Fitting a nanobody to a cyanobacterial response regulator

A tryptophan, flanked by valine, leucine and tyrosine, marks a largely nonpolar helical patch on a response regulator from Cyanophyceae. The binder considered here is a nanobody. Its structures and binding outcomes are all computed predictions, with no measurements behind them.

The target sequence is: MITVLVIEDNLDFQKVLVTWLYLENFFVLTAENGAVGLQMIRTEQPDMVLCDLHMPILNGMSLLKLIRQEPKIASTFFFIMTAGCEDAAYQEAQRYRVDGWIDKSRIWERIPEIIAGRFR

The starting nanobody is: EVQLVESGGGLVQAGGSLRLFCAASGFTIGDALNAWLRQAPGKRREWVALISDSGSTFYADSVKDRFTISRDNAKNTVSLQMNSLKPEDTAIYFCARAFDDRRILWGQGTQVTVSS

In silico complex, binder last:
């Protein structure tokens, strides 16, 4: 069973995404900010992380940089979700080897494609 | 005991329309997320539409712009308006409610058959 960690500070969208993932037969963990997300990545080592770009406390870009610097979790399968066009942030995320960049409006088609390509 | 009961299924010609209803008893439909899923013979059950407790709606790509999920809190129902129906929409349609503890309450399903 594939475990997905959702890191999202908008609790209404988090609930929708978690419910959708559960209906698609994924095991789902949740965090409402990057600091909680980091601790869960360390302890739970999820198969996939879906992380919002803009969050208080520890944002998605900062979280990506931190995990890539920590050897035990550096290879975490990590995706950034965004609501808009953020060319500069996208370029920086690529430098830190982000596994993907997902427009939130396309998440319902993108996640199944990603899972099929990685986990079969 | 809580229940979800679907109705409104039937036989319809391709290009036609049908409206499904999901009635809740033993709880208030608007307090949680509700979904429609469908299962065609020999296939996995697939998600169709979702309405959140705040009223936001979300759709699978295969039904986007053809199906509309809505909620009527006065009647304690969720409905699915299905327009421009295709033979590939033939399936048993299920209403589902997601609880906060991630348990899913399922209805028994209603058959929709779209003939060419």
């Amino acid at each position: 069973m594939i475990t997905v960690l959702v890191i999202e500070d908008n609790l209404d969208f988090q609930k929708v995404l978690v419910t959708w993932l559960y209906l698609e037969n994924f095991f789902v963990l949740t965090a409402e900010n990057g600091a909680v997300g980091l601790q869960m990545i360390r302890t739970e080592q999820p198969d996939m992380v879906l992380c919002d770009l803009h969050m208080p406390i520890l944002n998605g870009m900062s979280l990506l940089k931190l995990i890539r610097q920590e050897p035990k979790i550096a290879s975490t399968f990590f995706f950034i979700m965004t609501a808009g066009c953020e060319d500069a942030a996208y370029q920086e995320a690529q430098r830190y080897r982000v596994d993907g960049w997902i427009d939130k409006s396309r998440i319902w088609e993108r996640i199944p494609e990603i899972i099929a390509g990685r986990f079969r | 005991e809580v229940q979800l009961v679907e109705s409104g299924g039937g036989l319809v010609q391709a290009g036609g329309s049908l409206r499904l209803f999901c009635a809740a008893s033993g709880f208030t439909i608007g307090d949680a997320l509700n979904a429609w899923l469908r299962q065609a013979p020999g296939k996995r059950r697939e998600w169709v539409a979702l309405i959140s407790d705040s009223g936001s709606t979300f759709y699978a790509d295969s039904v986007k712009d053809r199906f509309t999920i809505s909620r009527d809190n006065a009647k304690n129902t969720v409905s699915l308006q299905m327009n421009s129906l295709k033979p590939e929409d033939t399936a048993i349609y299920f209403c589902a409610r997601a609880f906060d503890d991630r348990r899913i309450l399922w209805g028994q399903g209603t058959q929709v058959t779209v003939s060419s």

Numbering runs sequentially along each chain, not by an antibody convention. Initially, the binder's Leu33 (CDR1), Leu50 and Phe58 (CDR2) gather around the target's Val16. Framework residue Trp47 meets target Trp20 and Trp108, while framework Leu37 and Trp106 join Ile104 (CDR3) against target Leu23. Each candidate is made from, and compared with, the best design so far, called the template. Substitutions are always in the binder.

The first candidate combines Ala35 to Glu in CDR1 with Asp53 to Ala in CDR2, and is predicted to perform far worse than the template. No reliable pose emerges. Ala35 only grazes target Leu23, and Asp53 forms a salt bridge with target Lys15. Placing a charge beside a nonpolar surface and removing the bridge could each be costly.

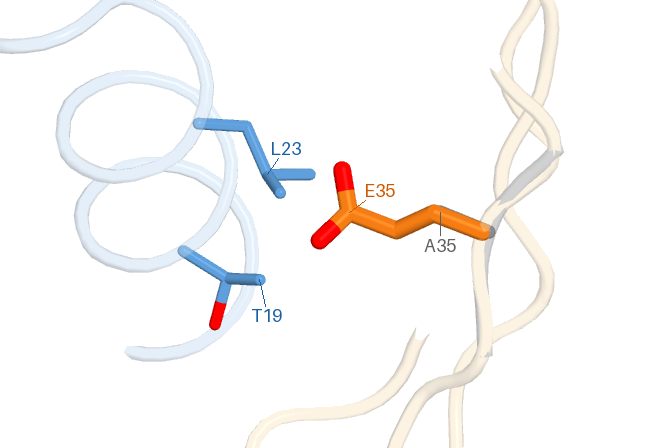
Ala35 to Glu, laid onto the earlier pose near target Thr19 and Leu23, with the old side chain gray, the new orange and target residues blue. Dashes in these pictures mark polar contacts in a single prediction; some don't hold up in repeat predictions, and the text doesn't count them.

Leu33 to Met leaves the binder's predicted potency about the same. Methionine, similarly sized and nonpolar, covers target Lys15, Val16 and Thr19 just as leucine does. The template keeps leucine.

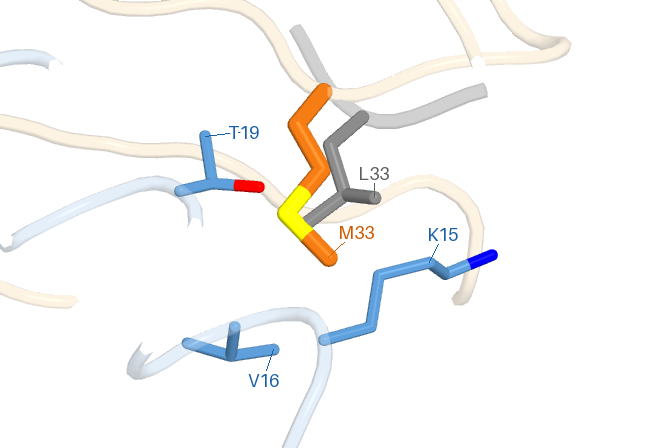
Leu33 to Met beside target Lys15, Val16 and Thr19.

Phe58 to Trp is an affinity-reducing change in the model. Both rings rest on target Val16 and Trp108, and the binder even gains packing elsewhere, so the contacts do not explain the decline.

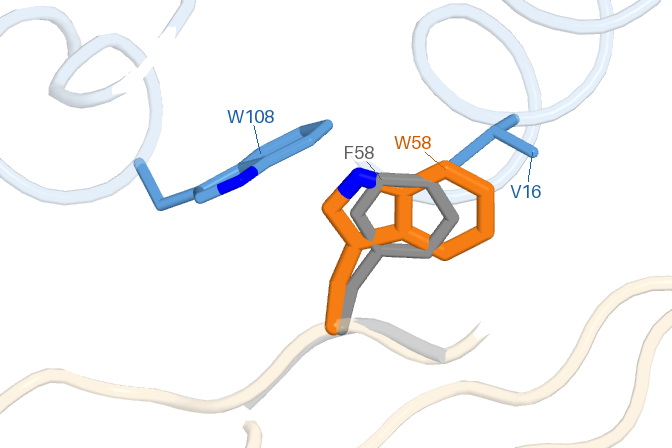
Phe58 to Trp beside target Val16 and Trp108.

The computed effect of Leu50 to Asp with Ile104 to Leu is severely detrimental, and the model cannot place the binder reliably. Leu50 normally covers target Val16 and Thr19, and Ile104 covers Tyr22 and Leu23. Burying a carboxylate is a plausible cause, though the altered branching at 104 may also matter.

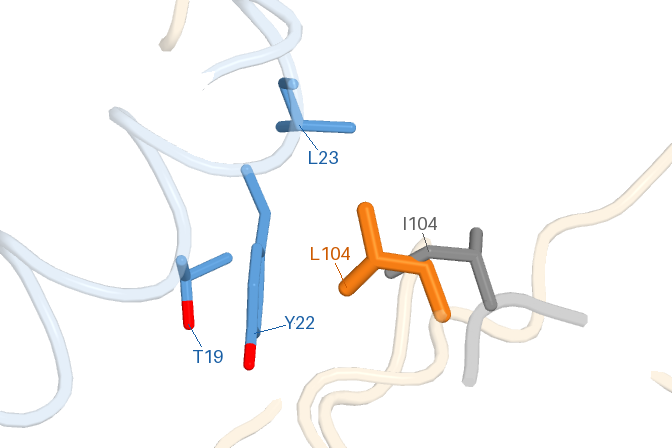
Ile104 to Leu near target Thr19, Tyr22 and Leu23.

With Leu50 to Val, affinity is estimated to be lower than the template's. The shorter side chain keeps target Val16 but loses Thr19, and the binder shifts, drawing Ile104 off target Tyr22. New polar contacts with target Asp12 and Glu24 apparently fail to compensate.

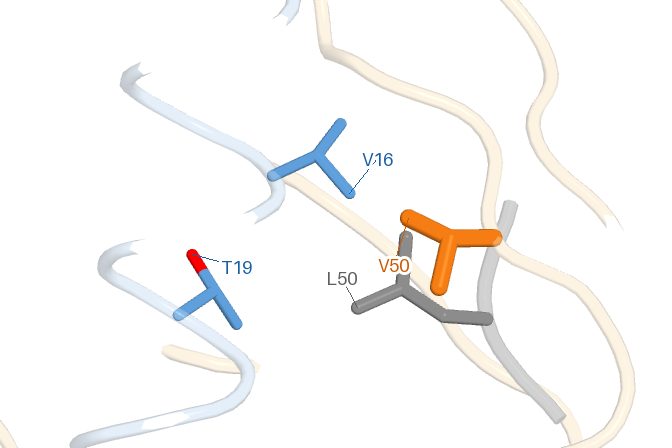
Leu50 to Val beside target Val16 and Thr19.

A candidate carrying Phe58 to Tyr and, in CDR3, Arg102 to Leu is predicted to outperform the template. Tyrosine adds target Phe13 to the original ring's partners, Val16 and Trp108. Position 102 trades a hydrogen bond to the backbone of target Val28 for packing on Val18. The binder's Ser52 and Ser54 also gain hydrogen bonds to target Asp12. Credit cannot be divided between the substitutions, and both enter the template.

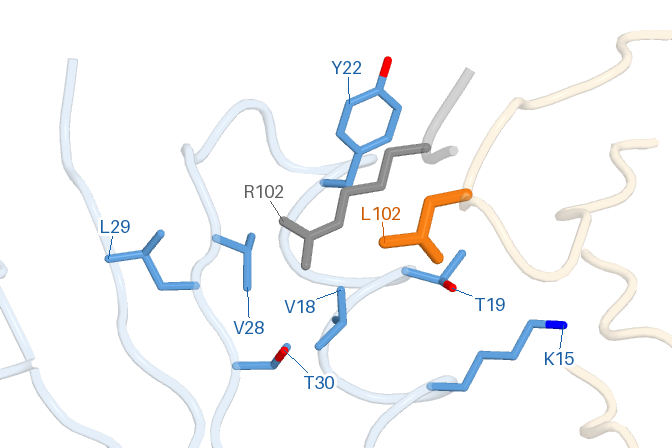
Arg102 to Leu near target Val18, Tyr22 and Val28.

Leu33 to Pro makes the binder neither more nor less potent in the prediction. Proline still touches target Lys15, Val16 and Thr19. Binder Leu50 gains packing on target Thr19 and Trp20, perhaps offsetting losses that include a salt bridge from binder Asp100 to Lys15. The template is unchanged.

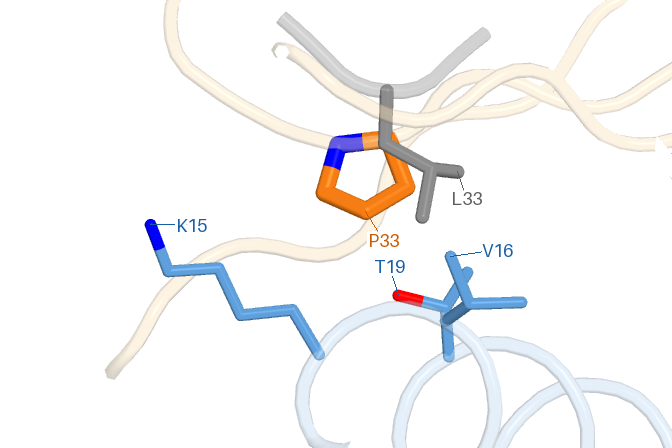
Leu33 to Pro beside target Lys15, Val16 and Thr19.

Leu33 to Trp sharply reduces modelled affinity and yields no dependable pose. The space against target Lys15, Val16 and Thr19 accepts leucine, methionine or proline, but is probably too tight for an indole.

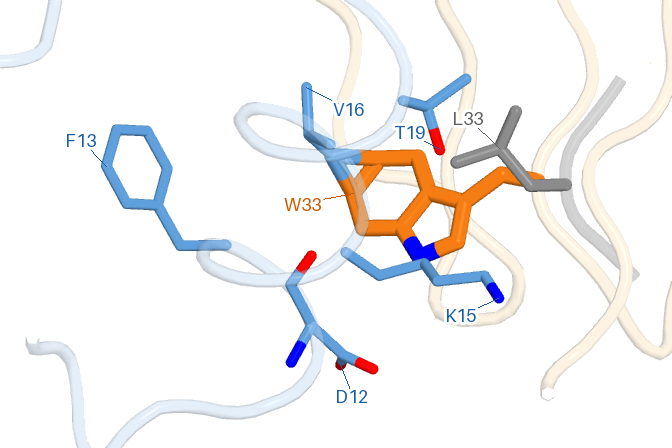
Leu33 to Trp near target Asp12, Lys15, Val16 and Thr19.

The predicted effect of Ala98 to Leu with Leu102 to Gly, both in CDR3, is detrimental. Leu98 touches target Thr19, as alanine does, while glycine gives up the packing on Val18. That loss, or a looser loop, may be responsible.

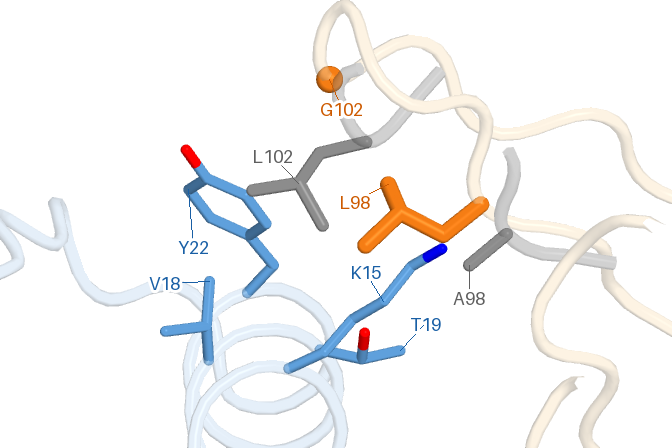
Ala98 to Leu and Leu102 to Gly near target Val18, Thr19 and Tyr22.

When Leu33 to Pro is paired with Ala98 to Leu, estimated affinity is higher than the template's. Proline retains target Lys15 and Thr19, though not Val16, and Leu98 now reaches Tyr22 as well as Thr19. Since proline alone is neutral, the added reach of Leu98 probably supplies the gain in this setting. Both are carried forward.

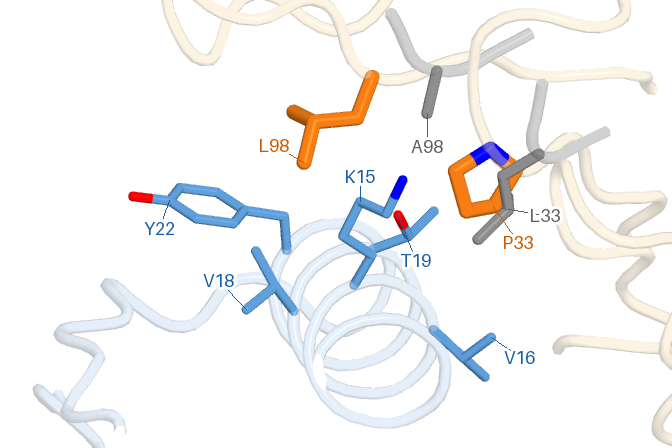
Leu33 to Pro and Ala98 to Leu near target Lys15, Thr19 and Tyr22.

The Leu50 to Phe candidate is expected to perform far worse than the template. Its ring adds target Leu23 to leucine's partners, Val16, Thr19 and Trp20, but binder Pro33 loses Thr19. The extra bulk may pry neighboring surfaces apart.

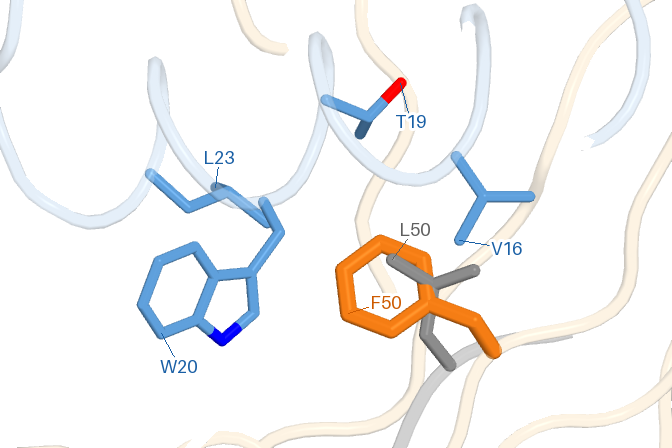
Leu50 to Phe among target Val16, Thr19, Trp20 and Leu23.

Phe99 to Met, in CDR3, renders the binder more potent in the model. Neither side chain touches the target consistently, although binder Ser54 recovers a backbone hydrogen bond to target Asp12. The benefit may be indirect, through loop shape. Met99 joins the template.

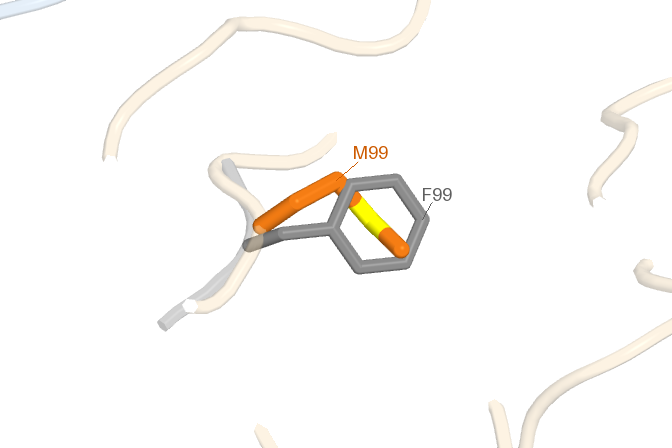
Phe99 to Met, with no target residue close enough to be drawn.

Tyr58 to Lys with Ile104 to Leu is predicted to be a strongly affinity-reducing change, leaving the pose uncertain. A charged, flexible chain seems a poor replacement for a ring against target Phe13, Val16 and Trp108. However, Leu104 also appears in an earlier poorly placed candidate and could share the blame.

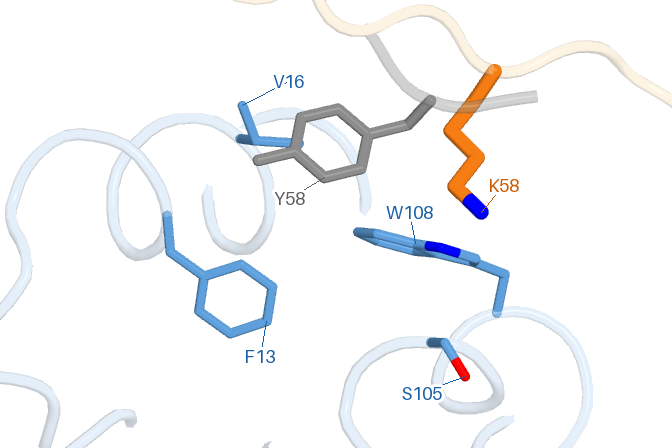
Tyr58 to Lys near target Phe13, Val16 and Trp108.

The computed effect of Ser52 to Ile, in CDR2, is highly detrimental. A hydrogen bond to target Asp12 gives way to nonpolar contact with Asp12 and Val16, while binder Pro33, Leu50 and Ser54 all lose contacts. The branched side chain probably crowds this corner.

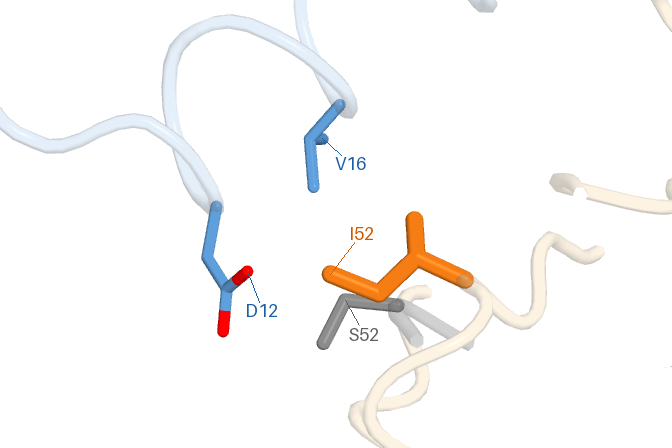
Ser52 to Ile beside target Asp12 and Val16.

For Pro33 to Gly with Ser52 to Thr, estimated affinity is far below the template's, and no convincing pose is found. Glycine removes the ring that covers target Lys15, Val16 and Thr19, while threonine keeps a hydroxyl but adds a branch near Asp12. Either could be responsible.

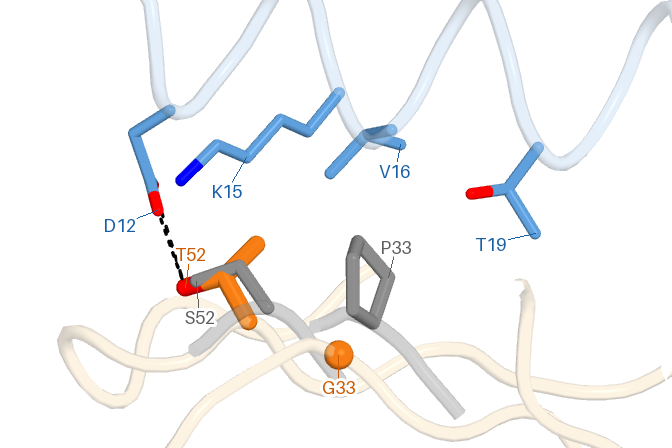
Ser52 to Thr and Pro33 to Gly near target Asp12, Lys15, Val16 and Thr19.

A candidate with Ser54 to Tyr, in CDR2, and Ile104 to Val is predicted to perform worse than the template. Valine preserves contact with target Tyr22 and Leu23, but tyrosine merely leans on Asp12, where serine donates hydrogen bonds. Their loss is the likelier cause, though it is not isolated.

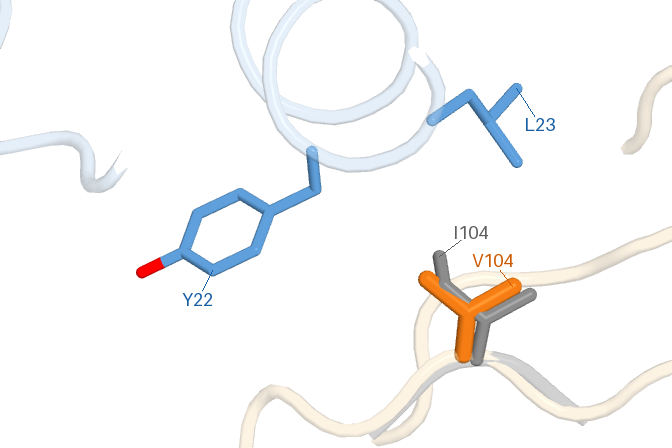
Ile104 to Val beside target Tyr22 and Leu23.

Tyr58 to Leu renders the binder much less potent in the prediction. Leucine keeps target Trp108 but loses Phe13 and Val16, and neighboring contacts fall away too. Nonpolar character alone seems insufficient without the ring's reach.

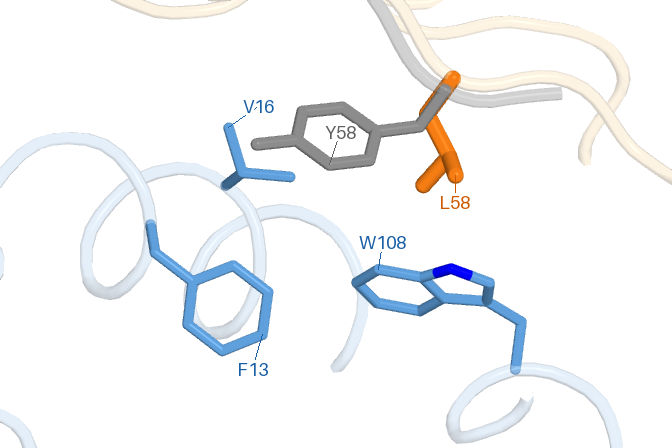
Tyr58 to Leu near target Phe13, Val16 and Trp108.

Leu50 to Ile with Ser52 to Gly is affinity-neutral in the model, so the template stands. Isoleucine holds target Val16 and Trp20 but not Thr19, and glycine only brushes Asp12 and Val16. The hydrogen bond from Ser52 is thus dispensable here, suggesting that small size matters more at that position.

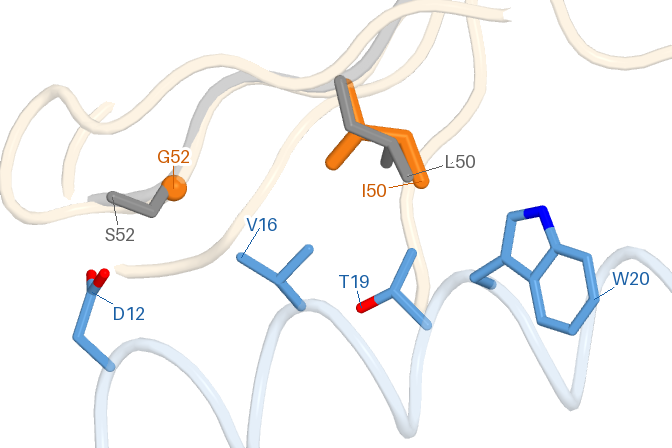
Leu50 to Ile and Ser52 to Gly near target Asp12, Val16, Thr19 and Trp20.

The predicted effect of Pro33 to Ser is detrimental. Serine keeps target Thr19 but loses Lys15 and Val16, and binder Leu50 slips off target Trp20. A small polar residue apparently covers too little of the helix.

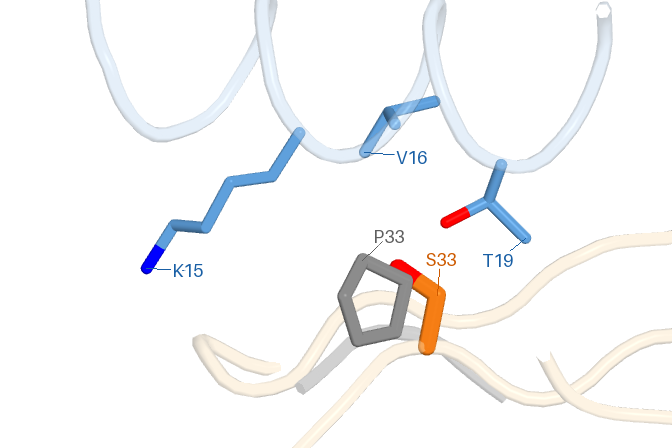
Pro33 to Ser near target Lys15, Val16 and Thr19.

The best design overall therefore carries Pro33, Tyr58, Leu98, Met99 and Leu102. It is predicted to bind far better than the starting nanobody, with a confidently modelled interface.

Its sequence is: EVQLVESGGGLVQAGGSLRLFCAASGFTIGDAPNAWLRQAPGKRREWVALISDSGSTYYADSVKDRFTISRDNAKNTVSLQMNSLKPEDTAIYFCARLMDDLRILWGQGTQVTVSS

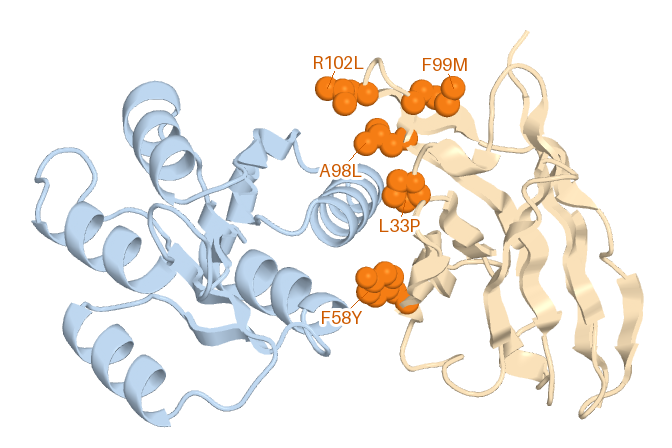
The final complex, with the target pale blue, the binder pale orange and side chains that differ from the start as orange spheres.

For this target, the predictions favor closely fitted nonpolar side chains over Val16, Thr19 and Trp20. Binder position 33 suits proline, leucine or methionine, and position 50 suits leucine, with isoleucine tolerated alongside Gly52. Position 58 calls for a single aromatic ring, tyrosine in the best design, against target Phe13, Val16 and Trp108. The binder's Leu98, Leu102 and Ile104 surround target Tyr22, and Met99 seems to help indirectly. Framework Leu37, Trp47 and Trp106 complete the packing, though they are never varied.

At the polar edge, the predictions favor small residues: the binder's Ser52, Ser54 and Ser56 hydrogen-bond to target Asp12, while its Asp53 pairs with Lys15. They disfavor tryptophan at binder positions 33 and 58, leucine at 58, serine at 33, valine or phenylalanine at 50, and branching at 52. Charges introduced into the nonpolar patch also look unfavorable, although each is tried only alongside another substitution.